# Substitutions in a minibinder against TonB

The starting design is a helical minibinder of 84 residues that rests its first and fourth helices against Protein TonB from Alteromonadales. Every structure and binding effect described here is predicted by computation rather than measured.

Target sequence: MKGHKIFFTTILSATVLGSCASTQSQIIAENNGVIQYQSRCANHSATKEENLANSSHDMLLSTKAPKYPIKAARKRIEGYTKLEYDISPEGKPININVIEAYPSDVFNAAAIESFSGWRYKPQASSCQSIQLDFKLE

Starting design: SLYSMAKARSKAKVLLIVLRFGLWDKVSDEERESMNSSVLSAYEENPDLSEDEIVDVLVKAIPSVSEDEIREQVRAFLKEYEND

Structure prediction before any mutation:
Amino acid sequence: MKGHKIFFTTILSATVLGSCASTQSQIIAENNGVIQYQSRCANHSATKEENLANSSHDMLLSTKAPKYPIKAARKRIEGYTKLEYDISPEGKPININVIEAYPSDVFNAAAIESFSGWRYKPQASSCQSIQLDFKLE
Amino acid sequence: SLYSMAKARSKAKVLLIVLRFGLWDKVSDEERESMNSSVLSAYEENPDLSEDEIVDVLVKAIPSVSEDEIREQVRAFLKEYEND
């Protein structure tokens, strides 16, 4: 594998025994209703300089509005989903996973659906994160 | 009845949350206020607004947004709201 960043967790080595390891995010902690999920990039070694030079905020071209979940809107529930992702050479978010959520499982689907439609400059990048807030005003 | 009016007001407020998010930054602050007052007033007059009636209200309140996009948002809301 050749690139400036190694973004792929080698989950396949954990499945060598014929059992499939899930690539889905696993819950690793819960504090005051905030859910932490396993990061795909937890073992990623990047300098602070690389992270600053490749800020995804500077590469963003367009967004897709999230849908506020109806059940949450009825109950006036606010929250957020924090996503981890890579940017493809075509500028599309890929390898998207949830790393933090509040409340559990309320906004994650809406955040992923929205963010999947976002577009970046066509310049590959890895191990970026973003938080999508769901607020009523 | 008071019961049916309270339900209509609640539905209108949920619709306004969905529209504000679904329209993102496509409306001005003035249009946002016009949208809020128009939707609330419309539901006060008729608790059982149809898709077409809601769209008609919104086309007038937020002229910066196309009717097709407004209808898409309203239709999605009505489908999901009735399934909840």

On binder helix 1, Val14 meets target Ala73 and Arg74, Ile17 lies against target Tyr68, Ala73, Arg76 and Leu136, and Phe21 sits on target Pro66, Tyr68 and Phe134. Binder Arg20 pairs with target Glu137, and Trp24, in the following loop, covers target Ala65 and Pro66. From helix 4 and the tail, Phe77, Glu80 and Asp84 gather around target Ile70, while Tyr81 engages target Arg74.

## I17L and D84N

The I17L, D84N mutant is a far poorer predicted binder than the start. Binder Ile17 had fitted between target Tyr68 and Leu136, and Asp84 against target Ile70 and Lys71. The mutant cannot be placed reliably, so contacts do not explain why such conservative changes cost so much.

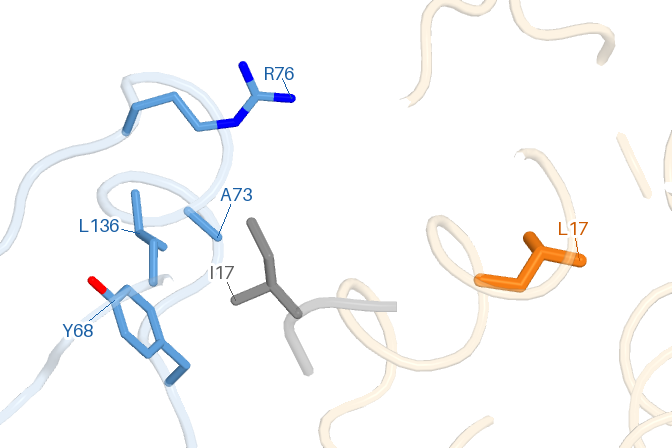
I17L overlaid on the earlier pose, with the old side chain gray, the new one orange, and target Tyr68, Ala73, Arg76 and Leu136 blue. In every panel, a dashed line is a polar contact in that particular model; the discussion ignores those that don't recur across predictions.

## V14Q and Y81W

V14Q with Y81W makes a much poorer predicted binder, with no dependable pose. Both original residues touch target Arg74, and both replacements are larger. Crowding there is plausible, though either substitution could be responsible.

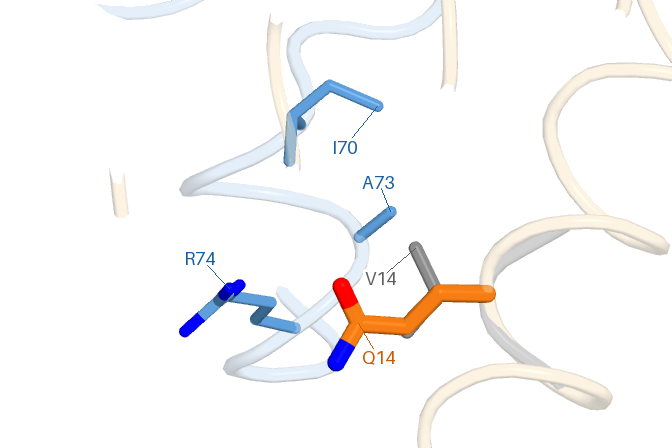
V14Q overlaid on the earlier pose, beside target Ile70, Ala73 and Arg74.

## F21E

F21E alone gives a far poorer predicted binder. The binder's phenyl ring had rested on target Pro66, Tyr68 and Phe134, and the mutant finds no convincing position. A carboxylate probably pays heavily for shedding water against this nonpolar patch.

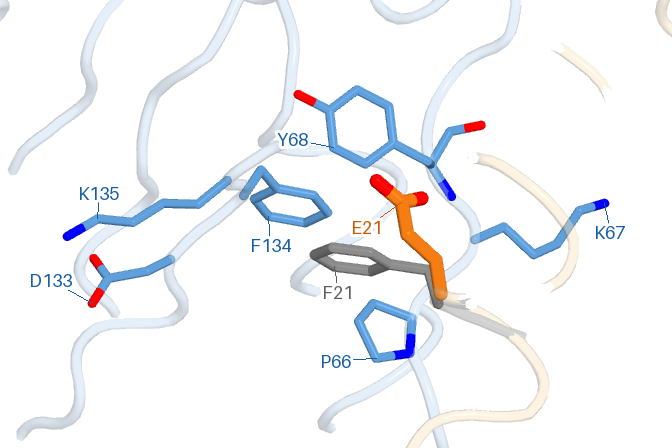
F21E superposed on the earlier pose, near target Pro66, Tyr68 and Phe134.

## R20K and D84A

With R20K and D84A, predicted binding is about the same, and the start remains the running best. Binder Lys20 loses arginine's salt bridge to target Glu137 and its hydrogen bond to the Leu136 backbone. Binder Ala84 trades contact with target Ile70 and Lys71 for a backbone hydrogen bond to Arg74. Neither original side chain seems essential.

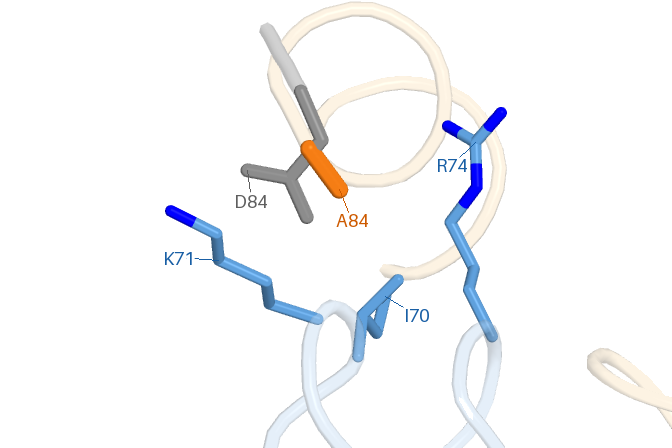
D84A beside target Ile70, Lys71 and Arg74.

## V18F and F77N

Combining V18F and F77N yields a far poorer predicted binder, whose placement is uncertain. Binder Val18 had grazed target Tyr68 and Ile70, and Phe77 had leaned on the same isoleucine. Excess bulk at 18, lost nonpolar surface at 77, or both may be at fault.

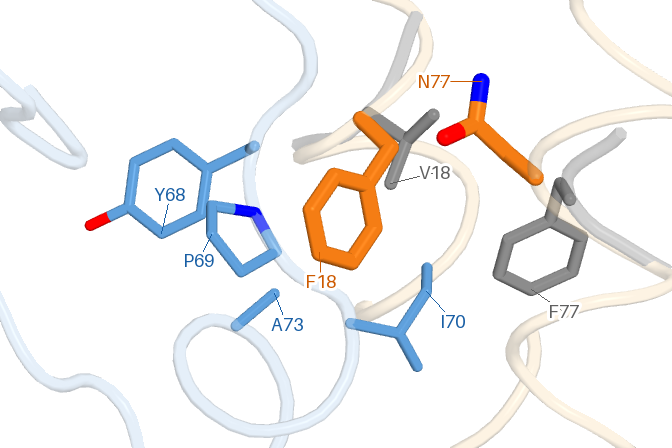
V18F and F77N overlaid on the earlier pose, with target Tyr68, Pro69, Ile70 and Ala73.

## I17M and F21E

The I17M, F21E mutant is a much poorer predicted binder and has no trustworthy pose. Replacing the binder's Phe21 ring with glutamate is already damaging alone, so we learn little about how methionine suits the surface by target Leu136.

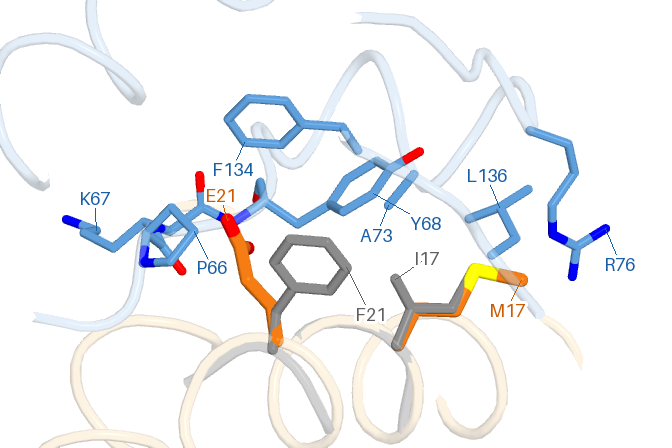
F21E and I17M superposed on the earlier pose, near target Pro66, Tyr68, Phe134 and Leu136.

## Y81V

Y81V leaves the design a far poorer predicted binder. Binder Tyr81 had lain along target Arg74 and made a backbone hydrogen bond to it, whereas the mutant does not dock convincingly. Short, branched valine probably cannot cover the arginine as a flat ring does.

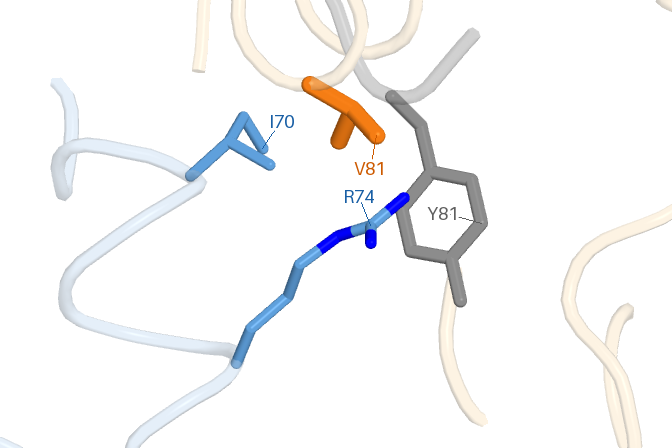
Y81V overlaid on the earlier pose, beside target Ile70 and Arg74.

## R20M

R20M produces a comparable predicted binder and is not kept. Methionine retains none of the binder arginine's links to target Leu136 and Glu137. As with lysine, losing them costs little, perhaps because water competes well for polar groups at the end of the target chain.

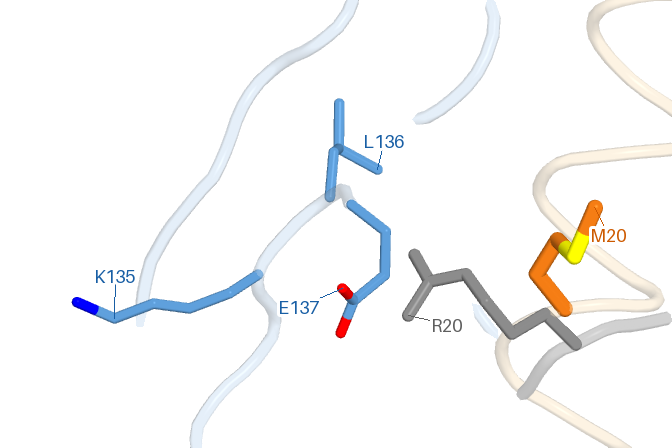
R20M near target Lys135, Leu136 and Glu137.

## I17Q and A76W

Together, I17Q and A76W make a far better predicted binder, which becomes the running best. Binder Gln17 only brushes target Ala73, Arg76 and Leu136, where isoleucine had sat firmly. Binder Trp76 reaches target Lys67, Tyr68, Pro69 and Ile70, where alanine had no lasting contact, and binder Glu72 gains a salt bridge to Lys67. The broader grip of helix 4 is a tempting explanation, but the substitutions are not separated here.

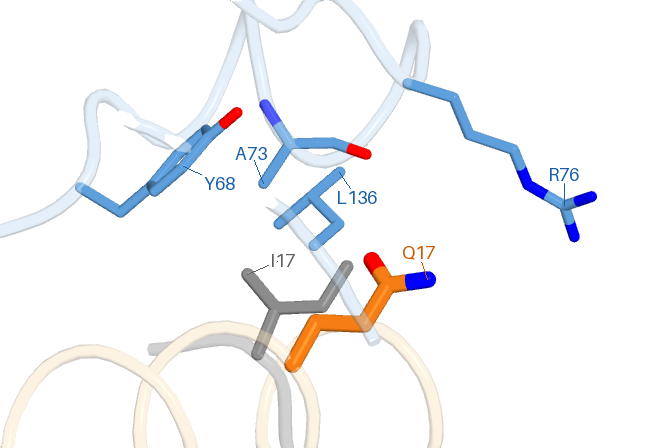
I17Q among target Tyr68, Ala73, Arg76 and Leu136.

## R20N and F21W

Adding R20N and F21W gives a far poorer predicted binder than the running best. Binder Asn20 loses the salt bridge to target Glu137. Binder Trp21 keeps phenylalanine's partners, adds target Lys135 and hydrogen bonds to the Pro66 backbone, so its contacts do not explain the drop. The earlier tolerance at 20 casts suspicion on the larger ring.

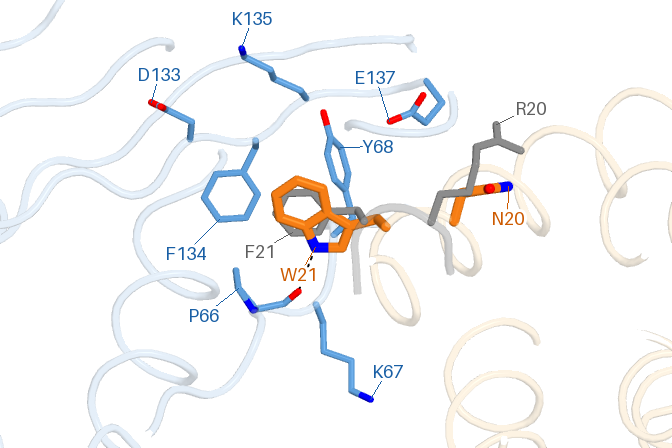
F21W and R20N with target Pro66, Tyr68, Phe134, Lys135 and Glu137.

## W24R

The W24R mutant is a better predicted binder and takes over as the running best. Binder Trp24 had by now been only skimming target Glu137, and arginine touches target Ala65 and Pro66 just as lightly. Such faint contacts leave the gain unexplained.

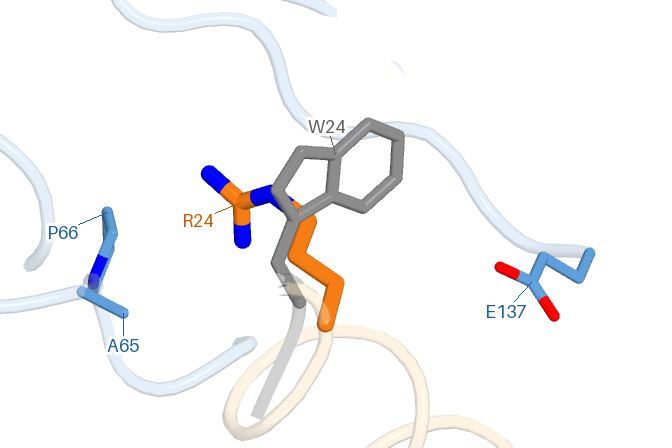
W24R near target Ala65, Pro66 and Glu137.

## S4G and W76E

S4G with W76E leaves predicted binding essentially unchanged, and neither is kept. Binder position 4 has no stable contact in either form. Binder Glu76 swaps tryptophan's packing against target Lys67 and Ile70 for a salt bridge to Lys67, which may compensate. Binder Asp84 also lets go of target Lys71.

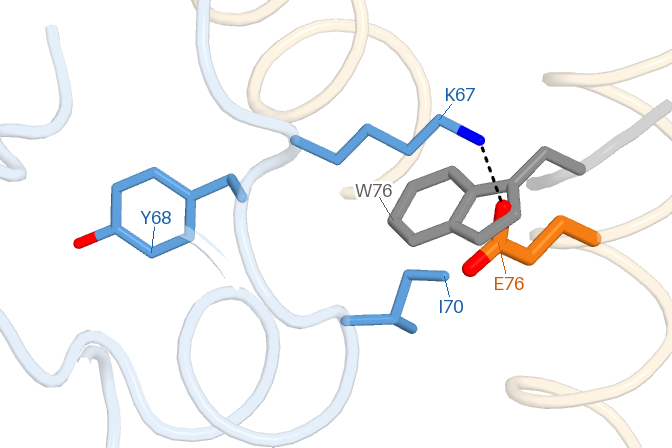
W76E beside target Lys67, Tyr68 and Ile70.

## E72D and F77N

E72D and F77N result in a poorer predicted binder. Binder Asp72 keeps the salt bridge to target Lys67, and Asn77 still touches target Ile70, as binder Val14 now does too. The partners offer no clear cause, though a small amide probably covers isoleucine less well than a phenyl ring.

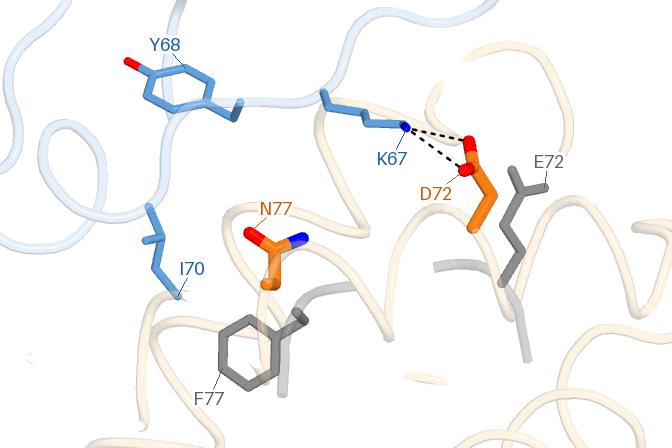
E72D and F77N with target Lys67, Tyr68 and Ile70.

## R24L and Y81R

With R24L and Y81R, the design is a far poorer predicted binder. Binder Leu24 loses arginine's light contact. Tyr81 had rested on target Ile70 and Arg74, and its replacement brings a positive charge close to Arg74. Repulsion likely contributes, although the pair also undoes the favorable W24R. A new hydrogen bond from binder Trp76 to the target Tyr68 backbone does not rescue it.

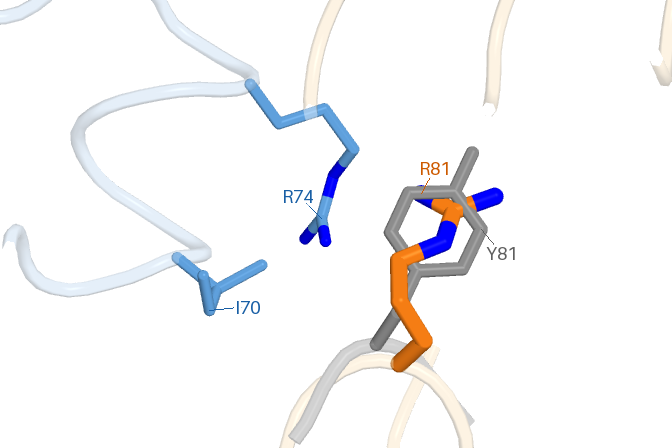
Y81R beside target Ile70 and Arg74.

## E72N and F77Q

The E72N, F77Q mutant is a poorer predicted binder. Binder Asn72 replaces the salt bridge to target Lys67 with a backbone hydrogen bond, while Gln77 stays against target Ile70 and bonds to the backbone there and at Tyr68. Binder Val14 and Val18 gain contacts, but Trp76 and Glu80 leave target Ile70, and Trp76 also leaves Lys67. The new bonds may not repay the packing lost along helix 4.

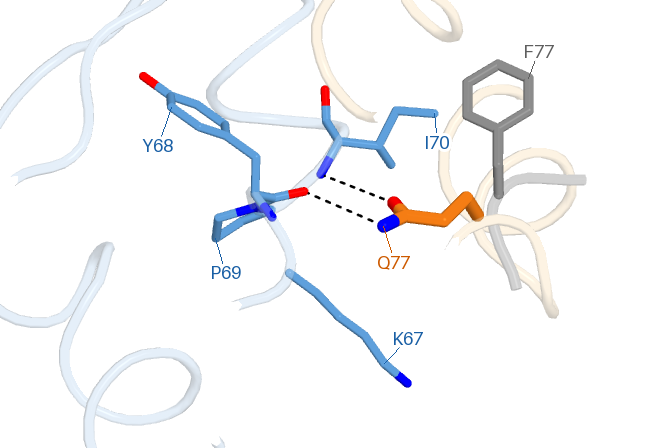
F77Q with target Lys67, Tyr68, Pro69 and Ile70.

## V18N and F77W

V18N plus F77W makes a much poorer predicted binder. Binder Asn18 exchanges valine's glancing contacts for a hydrogen bond to the target Tyr68 backbone, and Trp77 remains on target Ile70. Binder Glu69 and Glu72 reach target Ala65 and Lys64, respectively, while Val14 and Tyr81 lose their packing against target Arg74 and Trp76 leaves target Ile70. This suggests an unfavorable shift away from the target helix.

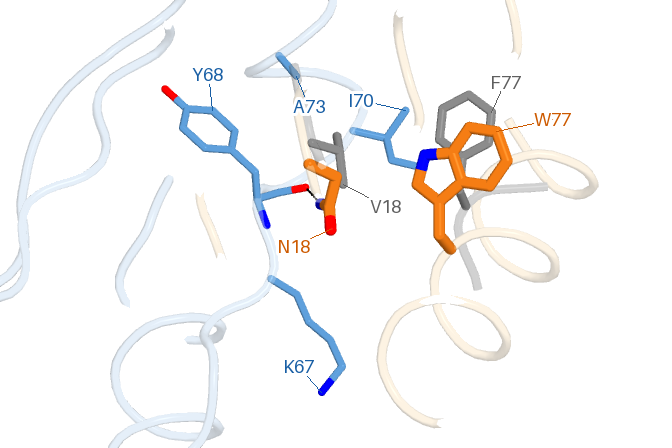
V18N and F77W near target Lys67, Tyr68, Ile70 and Ala73.

## V14N

On its own, V14N gives a poorer predicted binder. Valine had pressed against target Arg74, which asparagine hardly reaches, and binder Glu69 and Glu72 again pick up target Ala65 and Lys64. A small nonpolar group seems better suited to the arginine's aliphatic stem.

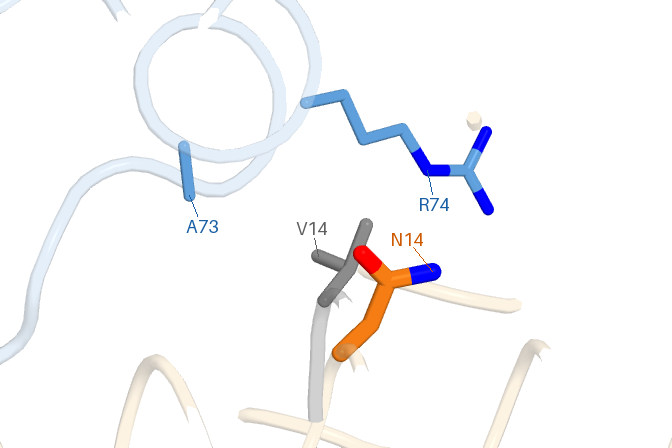
V14N beside target Ala73 and Arg74.

## W76E

W76E alone yields a roughly equivalent predicted binder, so the running best keeps tryptophan. A salt bridge to target Lys67 again replaces packing against Lys67 and Ile70. Binder position 76 can apparently engage this lysine through either its charge or its hydrocarbon chain.

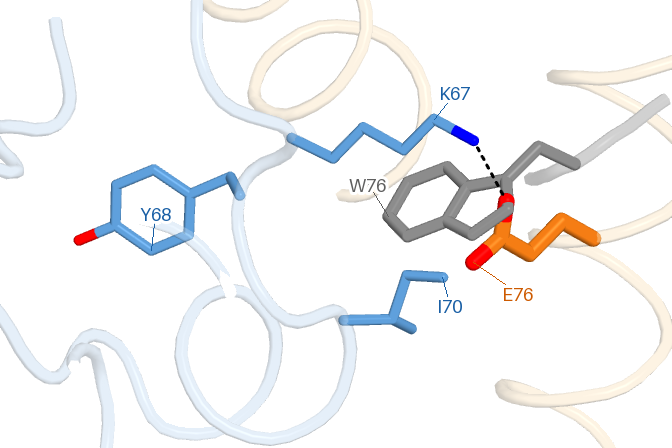
W76E with target Lys67, Tyr68 and Ile70.

## G22Q and E72K

G22Q and E72K produce a better predicted binder, and both are carried forward. Binder Gly22 had only grazed target Ala65 and Pro66, whereas glutamine lies against target Lys67 and hydrogen bonds to the Tyr68 backbone. Binder Lys72 gives up the salt bridge to Lys67, and Val14 gains target Ile70. The glutamine's contacts could explain the gain, but neither substitution is tested alone.

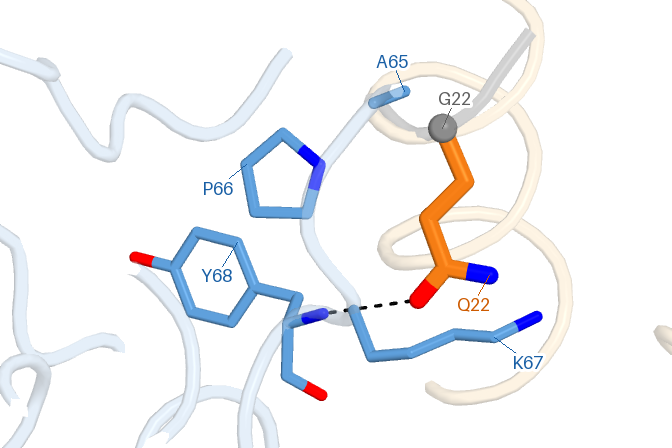
G22Q near target Ala65, Pro66, Lys67 and Tyr68.

## The design with I17Q, G22Q, W24R, E72K and A76W

The best design overall is a far better predicted binder than the start, and its interface is modelled with confidence.

Final sequence: SLYSMAKARSKAKVLLQVLRFQLRDKVSDEERESMNSSVLSAYEENPDLSEDEIVDVLVKAIPSVSEDEIRKQVRWFLKEYEND

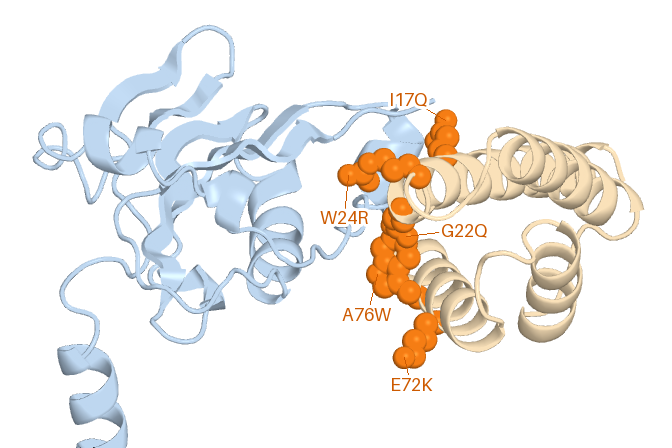
The whole final complex, with the target pale blue, the binder pale orange and the side chains that differ from the start as orange spheres.

## What this target wants from a binder

The predictions favor phenylalanine at binder position 21, against target Pro66, Tyr68 and Phe134, and valine at 14 with tyrosine at 81, against target Arg74. Single substitutions support each of these. Phenylalanine at 77, on target Ile70, and valine at 18, on target Tyr68, also look preferable, though that evidence comes from paired changes.

Around target Lys67, they favor tryptophan or glutamate at binder position 76 and, less certainly, glutamine at 22. In the final design binder Gln73 also hydrogen bonds to this lysine, and a salt bridge from position 72 appears dispensable. Arginine is preferred to tryptophan at 24, glutamine is accommodated at 17, and position 20 tolerates lysine or methionine.

The predictions disfavor glutamate at 21, an amide at 14 and valine at 81, and probably also tryptophan at 21 or a positive charge at 81. Added hydrogen bonds do not appear to make up for lost packing around target Ile70 and Arg74.